The target is a signal transduction histidine kinase dimerisation/phosphoacceptor domain-containing protein from a Chloroflexota bacterium.

Target sequence: MNDEQTHVITRRDLHDLMNRVAVIKGYAQLLERQMMVAPIDHDRASRRVTTLRSEIERLEKILIDLPARFVAEQDG

Starting antibody Fv (H: heavy chain, L: light chain, each numbered sequentially from its first residue): VH: EVQLVESGGGLVQPGGSLRLSCAASGFTSSSPSMHWVRQAPGKGLEWVASIILYYGYTYYADSVKGRFTISADTSKNTAYLQMNSLRAEDTAVYYCARRSVLGHLAYWGQGTLVTVSS VL: DIQMTQSPSSLSASVGDRVTITCRASQSVYDDFAWYQQKPGKAPKLLIYSADILESGVPSRFSGSRSGTDFTLTISSLQPEDFATYYCQQYDDTPRTFGQGTKVEIK

Computed backbone of the complex, before any changes:
């Protein structure tokens, strides 16, 4: 096997991932509460959907960047 | 009902030490983290330190790194700030604050004054 | 470190005025941004979190908005109890950083 078997995920990397997941869950819960109130405030709900998509994109970027961090850590 | 109460402030000479406490009460759920924020007289707010309660990870502002230590006793719902090698520029009101799951500082204590002077 | 540049440093206004305070982050902080109000001798009080969400119990005359790295706090009709110092804060990255504050005074 090559160097890639020795990849290191730092405690900070794990904390960052878990934090983004918690934030995504928090915004999903906010949206659920907003949808339960009549009449529904569509502008507020739309802003929460936009925020939620943005947070998912942040998580996606962290995940995409993880392989690059593994390679840099091995070179260093 | 929900409260954060700081204590341990006072007058101390440069080079001295103080230990601040922040007691939490009335909260129905655990916080992800506890924070110390300070405010020098007539100045703005400066974040000082934080502790992630579940993992015990600590973070410090560069201005206090190596001199201050944040800790917590989760069984007592209390956070601490051990301040060593105090300098005149550490003179401030020290607030403790509790983080929400979304990251903002939702609850603040009343503050405790630390004065570092000859 | 992410610098938060708050403007103006102070302003004078009358009861009933529309007041706008701005804060610029030196890099993207997404919506990890809050506004606080502080009265003399008191702890800061959270007004707005996640850039535009009003904290429970805060009057609806307060609102927040974001455009890129520019954040705005608006008080639609200033009341006597709103004369205070206002701080912005980012909580996207460590260290958490505050703007220098905006003091709102009676004209």
């Amino acid at each position: 096997m090559n160097d890639e078997q020795t990849h290191v995920i730092t405690r900070r990397d794990l904390h960052d991932l878990m934090n983004r997941v918690a934030v995504i869950k928090g915004y999903a819960q906010l949206l659920e509460r907003q949808m339960m109130v009549a009449p529904i405030d569509h502008d507020r709900a739309s802003r929460r959907v936009t925020t939620l998509r943005s947070e998912i994109e942040r998580l996606e970027k962290i995940l995409i960047d993880l392989p690059a961090r593994f390679v840099a850590e091995q070179d260093g | 009902e929900v409260q954060l109460v700081e204590s341990g402030g006072g007058l101390v000479q440069p080079g001295g030490s103080l230990r601040l406490s922040c007691a939490a009460s009335g909260f129905t759920s655990s916080s992800p983290s506890m924070h110390w924020v300070r405010q020098a007289p007539g100045k703005g707010l400066e974040w000082v330190a934080s502790i992630i309660l579940y993992y015990g990870y600590t973070y410090y502002a560069d201005s206090v790194k190596g001199r201050f230590t944040i800790s917590a006793d989760t069984s007592k719902n209390t956070a601490y700030l051990q301040m060593n090698s105090l300098r005149a520029e550490d003179t401030a009101v020290y607030y403790c604050a509790r983080r929400s799951v979304l990251g903002h500082l939702a609850y603040w204590g009343q503050g405790t004054l630390v004065t570092v002077s000859s | 470190d992410i610098q938060m540049t708050q403007s103006p440093s102070s302003l004078s206004a009358s009861v009933g005025d529309r007041v706008t305070i701005t804060c610029r982050a030196s890099q993207s902080v997404y919506d990890d941004f809050a506004w606080y109000q502080q009265k003399p001798g008191k702890a800061p009080k959270l007004l707005i979190y996640s850039a535009d969400i009003l904290e429970s119990g805060v009057p609806s005359r307060f609102s927040g908005s974001r455009s890129g790295t520019d954040f705005t706090l608006t008080i639609s009709s200033l009341q006597p109890e709103d004369f205070a110092t206002y701080y912005c804060q980012q909580y996207d990255d460590t260290p958490r950083t505050f703007g220098q504050g905006t003091k709102v005074e009676i004209k």

All structures and binding effects described here were computed by models; none was measured in an experiment.

### Variant 1: L:Y30Q/L:D31N

Both mutations fell in CDR-L1. Y30Q exchanged an aromatic ring for a polar amide, and D31N removed a negative charge while keeping a similar size. The starting design, which was the first running best, had no reliably modelled interface, so the contacts of the old residues were unknown. The variant underperformed it in silico and was not carried forward. Its own placement was equally uncertain, and the contacts offered no explanation.

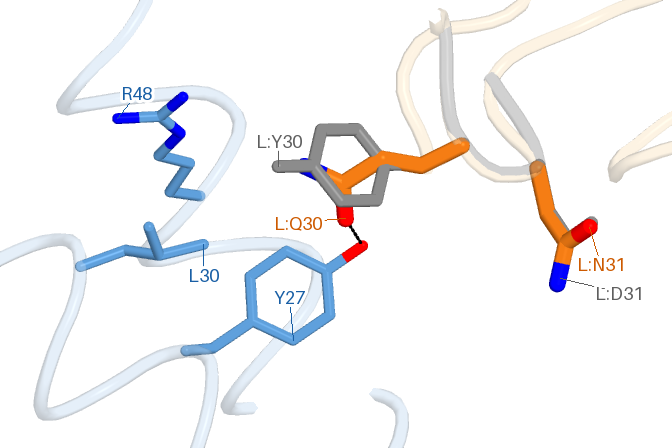
Close-up of L:Y30Q and L:D31N near target residues Y27, L30 and R48, with old side chains gray, new ones orange and the target blue; the old binder is laid onto the new pose. Each close-up shows one of several predicted models, with close polar atoms joined by dashes; the text counts only contacts that most of the models share.

### Variant 2: L:Y30F/L:S50Q

Y30F, in CDR-L1, kept the ring but dropped its hydroxyl. S50Q, in CDR-L2, replaced a small polar residue with a longer one. The running best was still the starting design, whose contacts at these positions could not be assigned. Predicted binding was weaker, and the starting design stayed in place. With no dependable pose for the variant either, the loss could not be traced to either mutation.

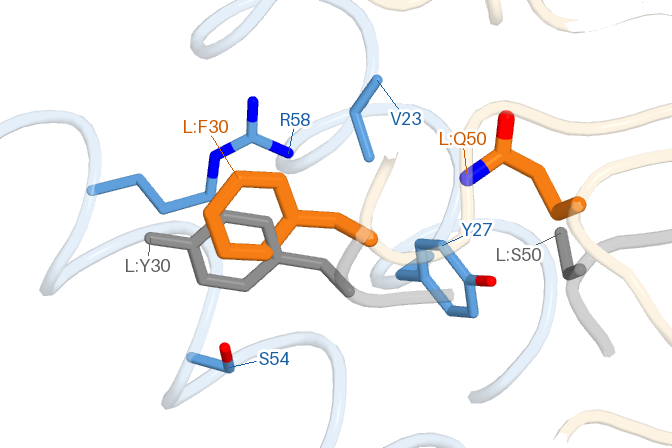
Close-up of L:Y30F and L:S50Q with target residues V23, Y27, S54 and R58.

### Variant 3: H:I52R/H:Y55R/H:Y57I

Three CDR-H2 residues changed together: two uncharged side chains became arginines, and a tyrosine became the smaller, aliphatic isoleucine. What the old residues touched was not known with confidence. The predicted effect was negative, and the running best was unchanged. The new contacts were no clearer. One possible reason is that the added positive charge suited an arginine-rich target poorly.

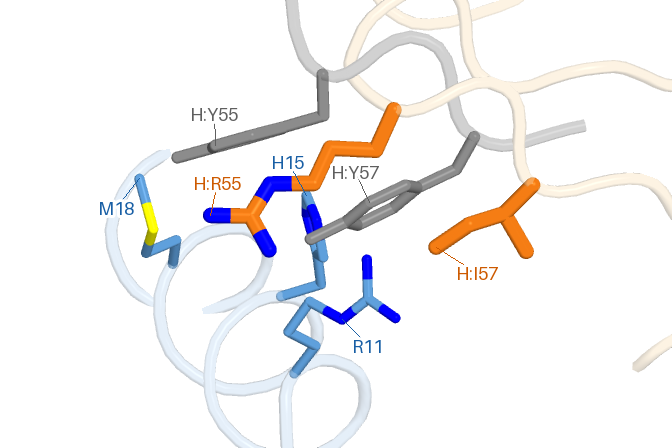
Close-up of H:Y55R and H:Y57I with target residues R11, H15 and M18.

### Variant 4: H:Y55W/L:Y30F/L:S50Y

Here H:Y55W enlarged an aromatic residue in CDR-H2, L:Y30F again removed a hydroxyl in CDR-L1, and L:S50Y put a bulky ring in CDR-L2. None of the three original residues had a trustworthy contact in the running best. The modelled interface deteriorated, so the mutations were dropped. No confident contacts emerged for the new side chains, leaving the cause open.

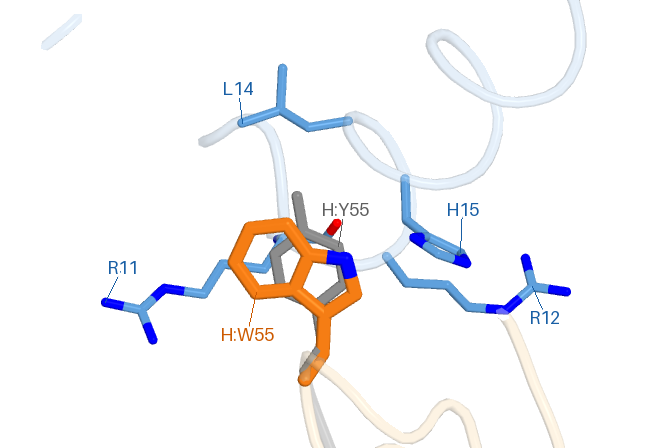
Close-up of H:Y55W with target residues R11, R12, L14 and H15, the old binder laid onto the new pose.

### Variant 5: H:Y57S/H:L102P/L:D52S

H:Y57S cut a large aromatic residue in CDR-H2 down to a small polar one. H:L102P introduced a rigid proline into CDR-H3, and L:D52S removed a negative charge from CDR-L2. The contacts of all three original residues were unresolved. The mutations were predicted to destabilize the complex, and the running best remained the starting design. The variant's pose was too uncertain to show why.

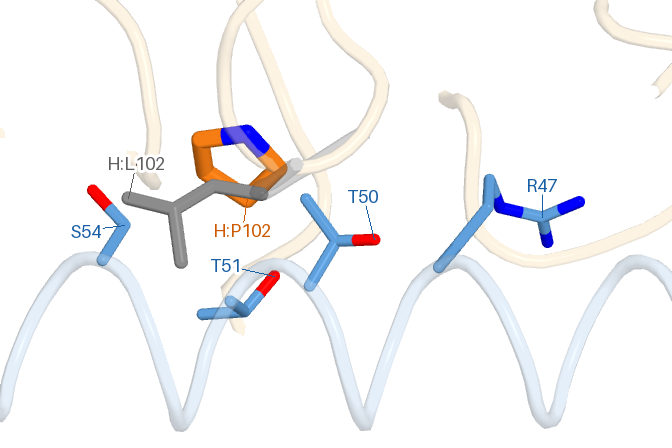
Close-up of H:L102P with target residues R47, T50, T51 and S54, the old binder laid onto the new pose.

### Variant 6: H:L102P/L:D52S

This variant repeated two of the previous mutations and kept the original H:Y57. The proline again sat in CDR-H3 and the serine in CDR-L2, with the old residues' contacts still undefined. It too underperformed the running best in silico and was set aside. H:Y57S was therefore not needed for a loss, although the remaining pair could not be separated and the model showed no dependable contacts.

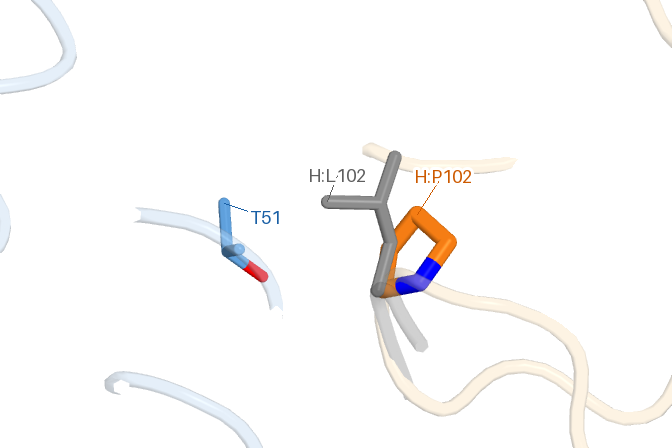
Close-up of H:L102P with target residue T51, the old binder laid onto the new pose.

### Variant 7: H:L102V/L:D32E

Both mutations were conservative. H:L102V shortened a hydrophobic side chain in CDR-H3, and L:D32E lengthened an acidic one in CDR-L1. Neither original residue had an assigned partner on the target. Predicted binding was weaker even so, and the starting design was retained. The variant's interface was also poorly defined, so the contacts did not account for the result.

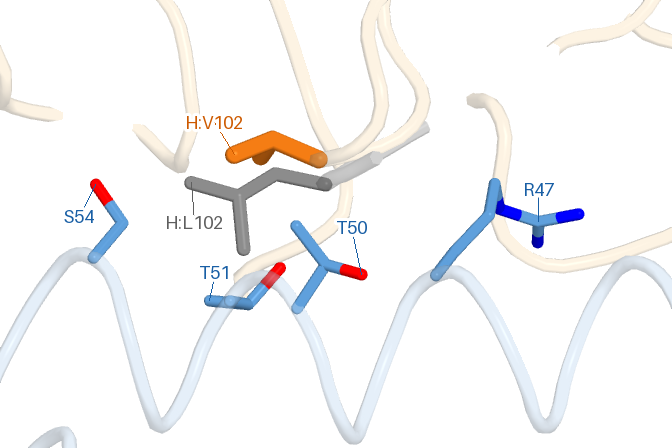
Close-up of H:L102V with target residues R47, T50, T51 and S54, the old binder laid onto the new pose.

### Variant 8: H:V101Q/L:S50G

H:V101Q replaced a hydrophobic residue in CDR-H3 with a polar amide, while L:S50G removed the side chain at a CDR-L2 position. The contacts of V101 and S50 were unknown. This variant outperformed the starting design in silico and became the running best. It also had an interface that could be read: H:Q101 hydrogen-bonded to the backbone of target A22 and lay against that residue, whereas L:G50 made only slight contact with target Y27. The amide's polarity may have helped, but the two mutations were not tested apart.

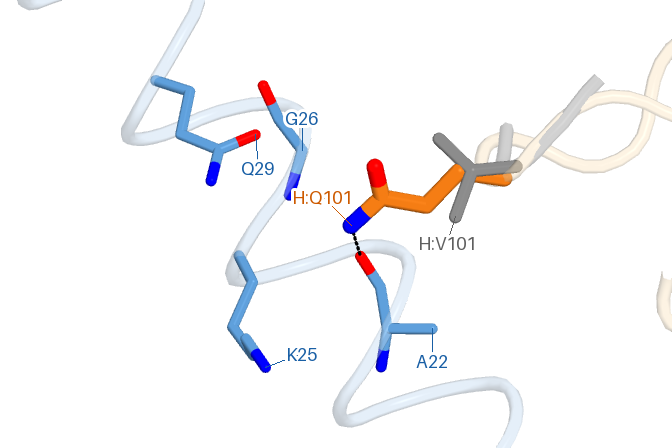
Close-up of H:V101Q with target residues A22, K25, G26 and Q29.

### Variant 9: H:L102Y/L:D31Q

In the new running best, H:L102 in CDR-H3 packed against target V23, G26 and Y27, and L:D31 in CDR-L1 hydrogen-bonded to target T51. The mutations put a larger, partly polar ring at the first position and a neutral amide at the second. Predicted binding was far weaker, and variant 8 stayed as the running best. The interface was no longer confidently modelled; tyrosine's bulk was perhaps a poor match for leucine's hydrophobic site.

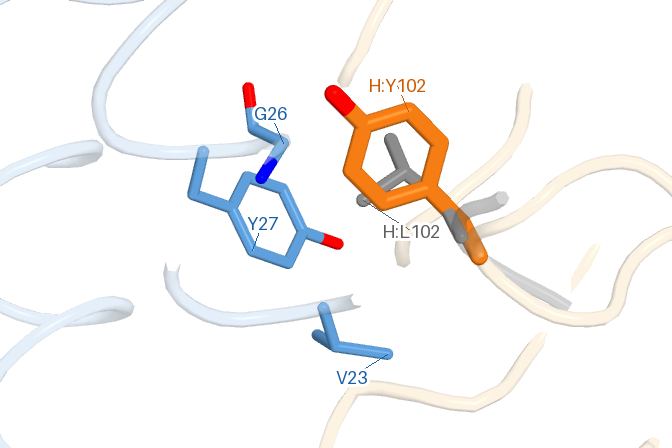
Close-up of H:L102Y with target residues V23, G26 and Y27, the variant laid onto the earlier design's pose.

### Variant 10: L:Y30R/L:D52W

L:Y30 in CDR-L1 packed on target R58, and L:D52 in CDR-L2 formed salt bridges with target R47 and R48. Y30R brought in a positive charge, and D52W replaced a negative one with a large aromatic group. The modelled interface deteriorated severely, and the mutations were rejected. No defined contacts remained at either position. Both changes probably worsened the charge balance beside the target's arginines.

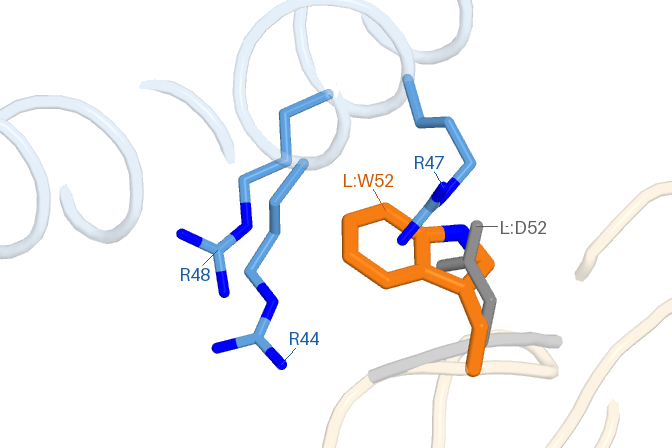
Close-up of L:D52W with target residues R44, R47 and R48.

### Variant 11: H:G56T/L:G50Y

Both mutations added a side chain to a glycine. H:G56, in CDR-H2, had no lasting contact with the target, and L:G50, in CDR-L2, only grazed target Y27. The variant was predicted to destabilize the complex strongly, so both glycines were kept. Neither new residue could be placed reliably. Added bulk may have disturbed the fit, though which position mattered more was unresolved.

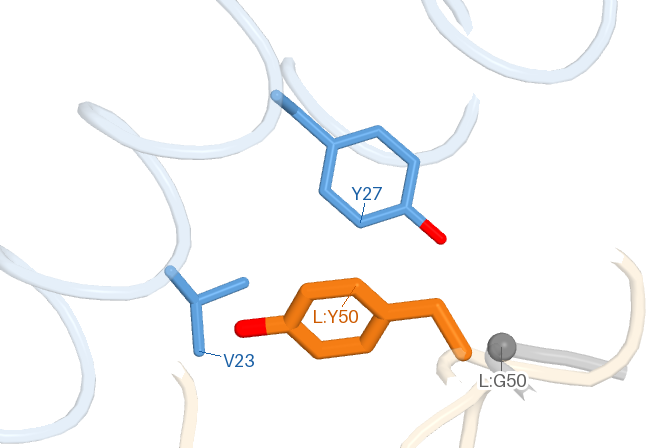
Close-up of L:G50Y with target residues V23 and Y27.

### Variant 12: H:Y57R/L:Y30D

H:Y57 in CDR-H2 made light contact with target R11 and R12, while L:Y30 in CDR-L1 packed on target R58. The mutations placed a positive charge at the first position and a negative one at the second. In silico, the variant underperformed the running best by a wide margin and was discarded. Its contacts were not defined. H:R57 probably faced repulsion from the target's arginines, while an acid near R58 evidently did not rescue the combination.

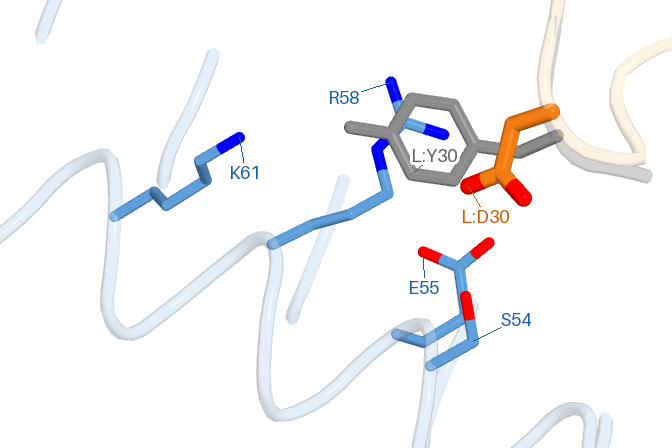
Close-up of L:Y30D with target residues S54, E55, R58 and K61, the variant laid onto the earlier design's pose.

### Variant 13: H:R99E/H:L102R

Both positions lay in CDR-H3. H:R99 hydrogen-bonded to target N19, and H:L102 packed on target V23, G26 and Y27. R99E reversed a charge, and L102R replaced a hydrophobic residue with a basic one. The predicted effect was negative, and variant 8 held its place. The binder adopted a different pose, in which H:R102 packed on target T51, hydrogen-bonded to S54 and formed a salt bridge with E55. However, it also lay near R58, and H:E99 lay near D43; these like-charge pairs may have offset the gains.

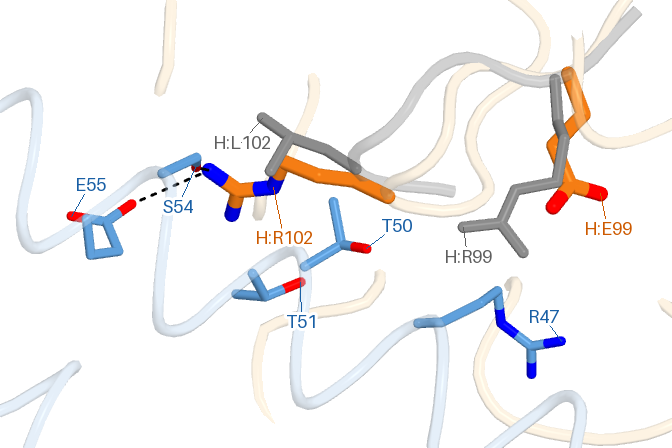
Close-up of H:R99E and H:L102R with target residues R47, T50, T51, S54 and E55, the old binder laid onto the new pose.

### Variant 14: H:L102M/H:G103I

H:L102M exchanged one hydrophobic residue for another, longer one at the CDR-H3 site against target V23, G26 and Y27. The adjacent G103I added a branched hydrophobic side chain where glycine had made no steady contact. Predicted binding was much stronger, and this variant became the running best. H:M102 kept all three of leucine's contacts, and H:I103 packed on target N19 and V23. H:Q101 lost its contacts with A22. The extra hydrophobic surface probably contributed, but the pair was not separated.

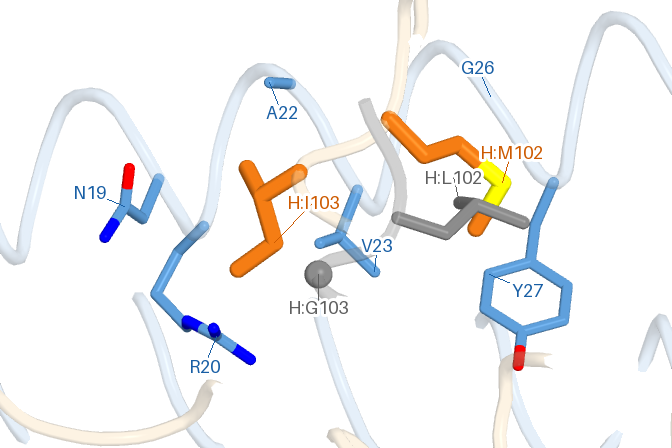
Close-up of H:L102M and H:G103I with target residues N19, R20, A22, V23, G26 and Y27.

### Variant 15: H:Y54D/H:Y55D/L:D32Q

In CDR-H2, H:Y54 had no steady contact and H:Y55 packed on target M18; both became aspartates. In CDR-L1, L:D32 formed salt bridges with target R20 and R58 but sat near the like-charged E55, and it became a neutral glutamine. The modelled interface improved, and the variant was adopted as the running best. H:D55 hydrogen-bonded to target H15, H:D54 made slight contact with M18, and L:Q32 packed on V23 and hydrogen-bonded to E55. Elsewhere, H:Y57 gained packing on H15, H:R99 a hydrogen bond to N19 and L:D31 one to T51. Relief of the repulsion at E55 may have helped, but no single mutation could be credited.

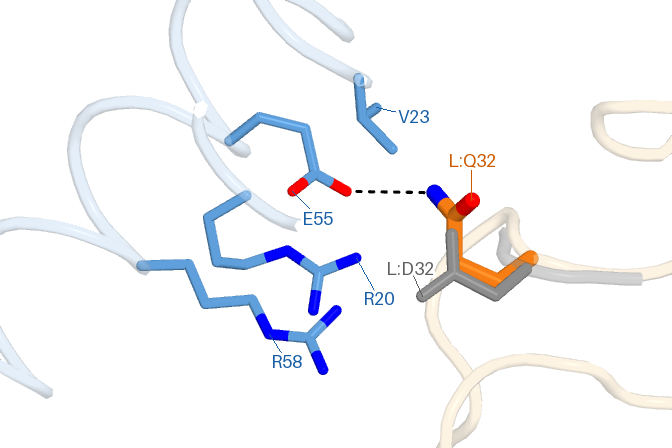
Close-up of L:D32Q with target residues R20, V23, E55 and R58.

### Variant 16: H:Y57T/L:I53M

H:Y57 in CDR-H2 packed on target R11 and H15, and L:I53 in CDR-L2 packed on target Y27 and L30. Threonine was smaller and not aromatic; methionine was longer and still hydrophobic. Predicted binding was weaker, and variant 15 remained the running best. H:T57 kept H15 but lost R11, while L:M53 kept both partners and added R48. The smaller contact at position 57 was a plausible cause, though the pair was not split.

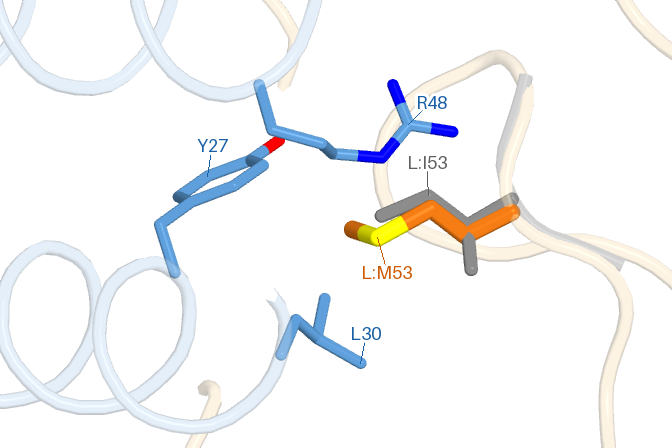
Close-up of L:I53M with target residues Y27, L30 and R48.

### Variant 17: L:D31S/L:D92Y

L:D31 in CDR-L1 hydrogen-bonded to target T51, and L:D92 in CDR-L3 formed a salt bridge with target R58. Both acids were replaced, one by a small polar residue and the other by an aromatic one. The complex was predicted to be strongly destabilized, and the mutations were not kept. No interface could be modelled with confidence. Loss of the negative charge opposite R58 probably contributed.

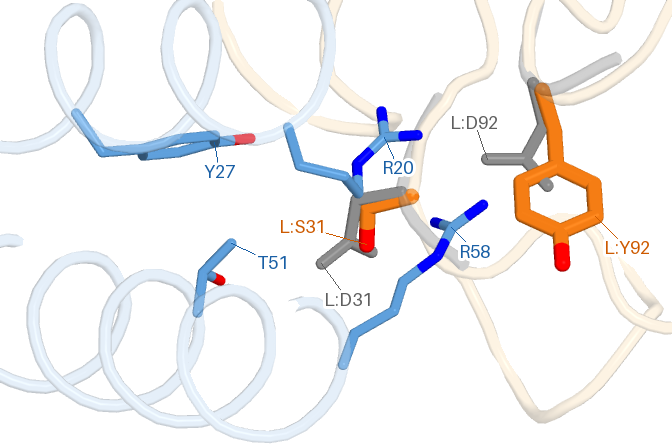
Close-up of L:D31S and L:D92Y with target residues R20, Y27, T51 and R58, the variant laid onto the earlier design's pose.

### Overall best and what the target favoured

Variant 15 was the overall best, with far stronger predicted binding than the starting design and a moderately confident modelled interface.

Final sequences: VH: EVQLVESGGGLVQPGGSLRLSCAASGFTSSSPSMHWVRQAPGKGLEWVASIILDDGYTYYADSVKGRFTISADTSKNTAYLQMNSLRAEDTAVYYCARRSQMIHLAYWGQGTLVTVSS VL: DIQMTQSPSSLSASVGDRVTITCRASQSVYDQFAWYQQKPGKAPKLLIYGADILESGVPSRFSGSRSGTDFTLTISSLQPEDFATYYCQQYDDTPRTFGQGTKVEIK

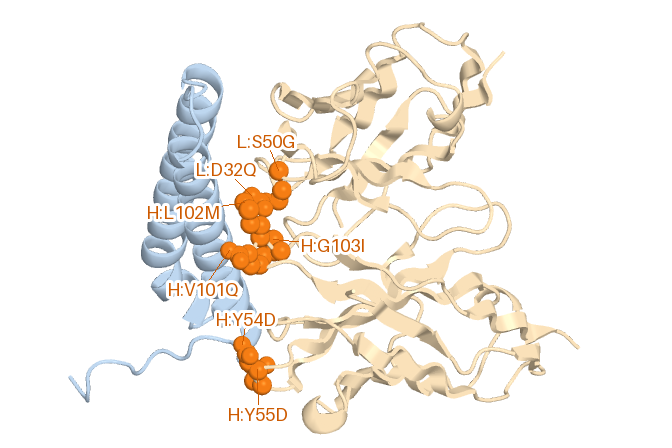
The whole final complex, with the target pale blue, the binder pale orange and the side chains that differ from the start shown as orange spheres.

Every variant combined at least two mutations, so these lessons describe what the predictions favored, not isolated effects. In CDR-H3, they favored flexible hydrophobic side chains: H:M102 against target G26 and Y27, and H:I103 against N19 and V23. Proline, valine, tyrosine and arginine at position 102 all appeared in weaker variants. Polar H:Q101 hydrogen-bonded to target Q29 in the final model, and H:R99 to N19.

In CDR-H2, tyrosine was favored at position 57, where it packed on target R11 and H15; isoleucine, serine, arginine and threonine all accompanied losses. At position 55, aspartate reached H15 and belonged to an improved variant, unlike arginine or tryptophan.

The light chain supplied acids for the target's basic residues: L:D52 for R47, L:D92 for R58 and L:D93 for R12. Replacing D52 or D92 coincided with losses, as did every replacement of L:D31, which hydrogen-bonded to T51. Acid was not favored everywhere, since neutral L:Q32 suited the site beside E55. L:Y30 was best left as tyrosine on R58, and L:I53 offered hydrophobic contact with Y27 and L30. Glycine at L:50 was favored over glutamine or tyrosine.

The predictions therefore advised against adding positive charge near the target's arginines, removing the light chain's paired acids, or adding bulk at H:G56 and L:G50, with the caveat that companion mutations may have shared the blame.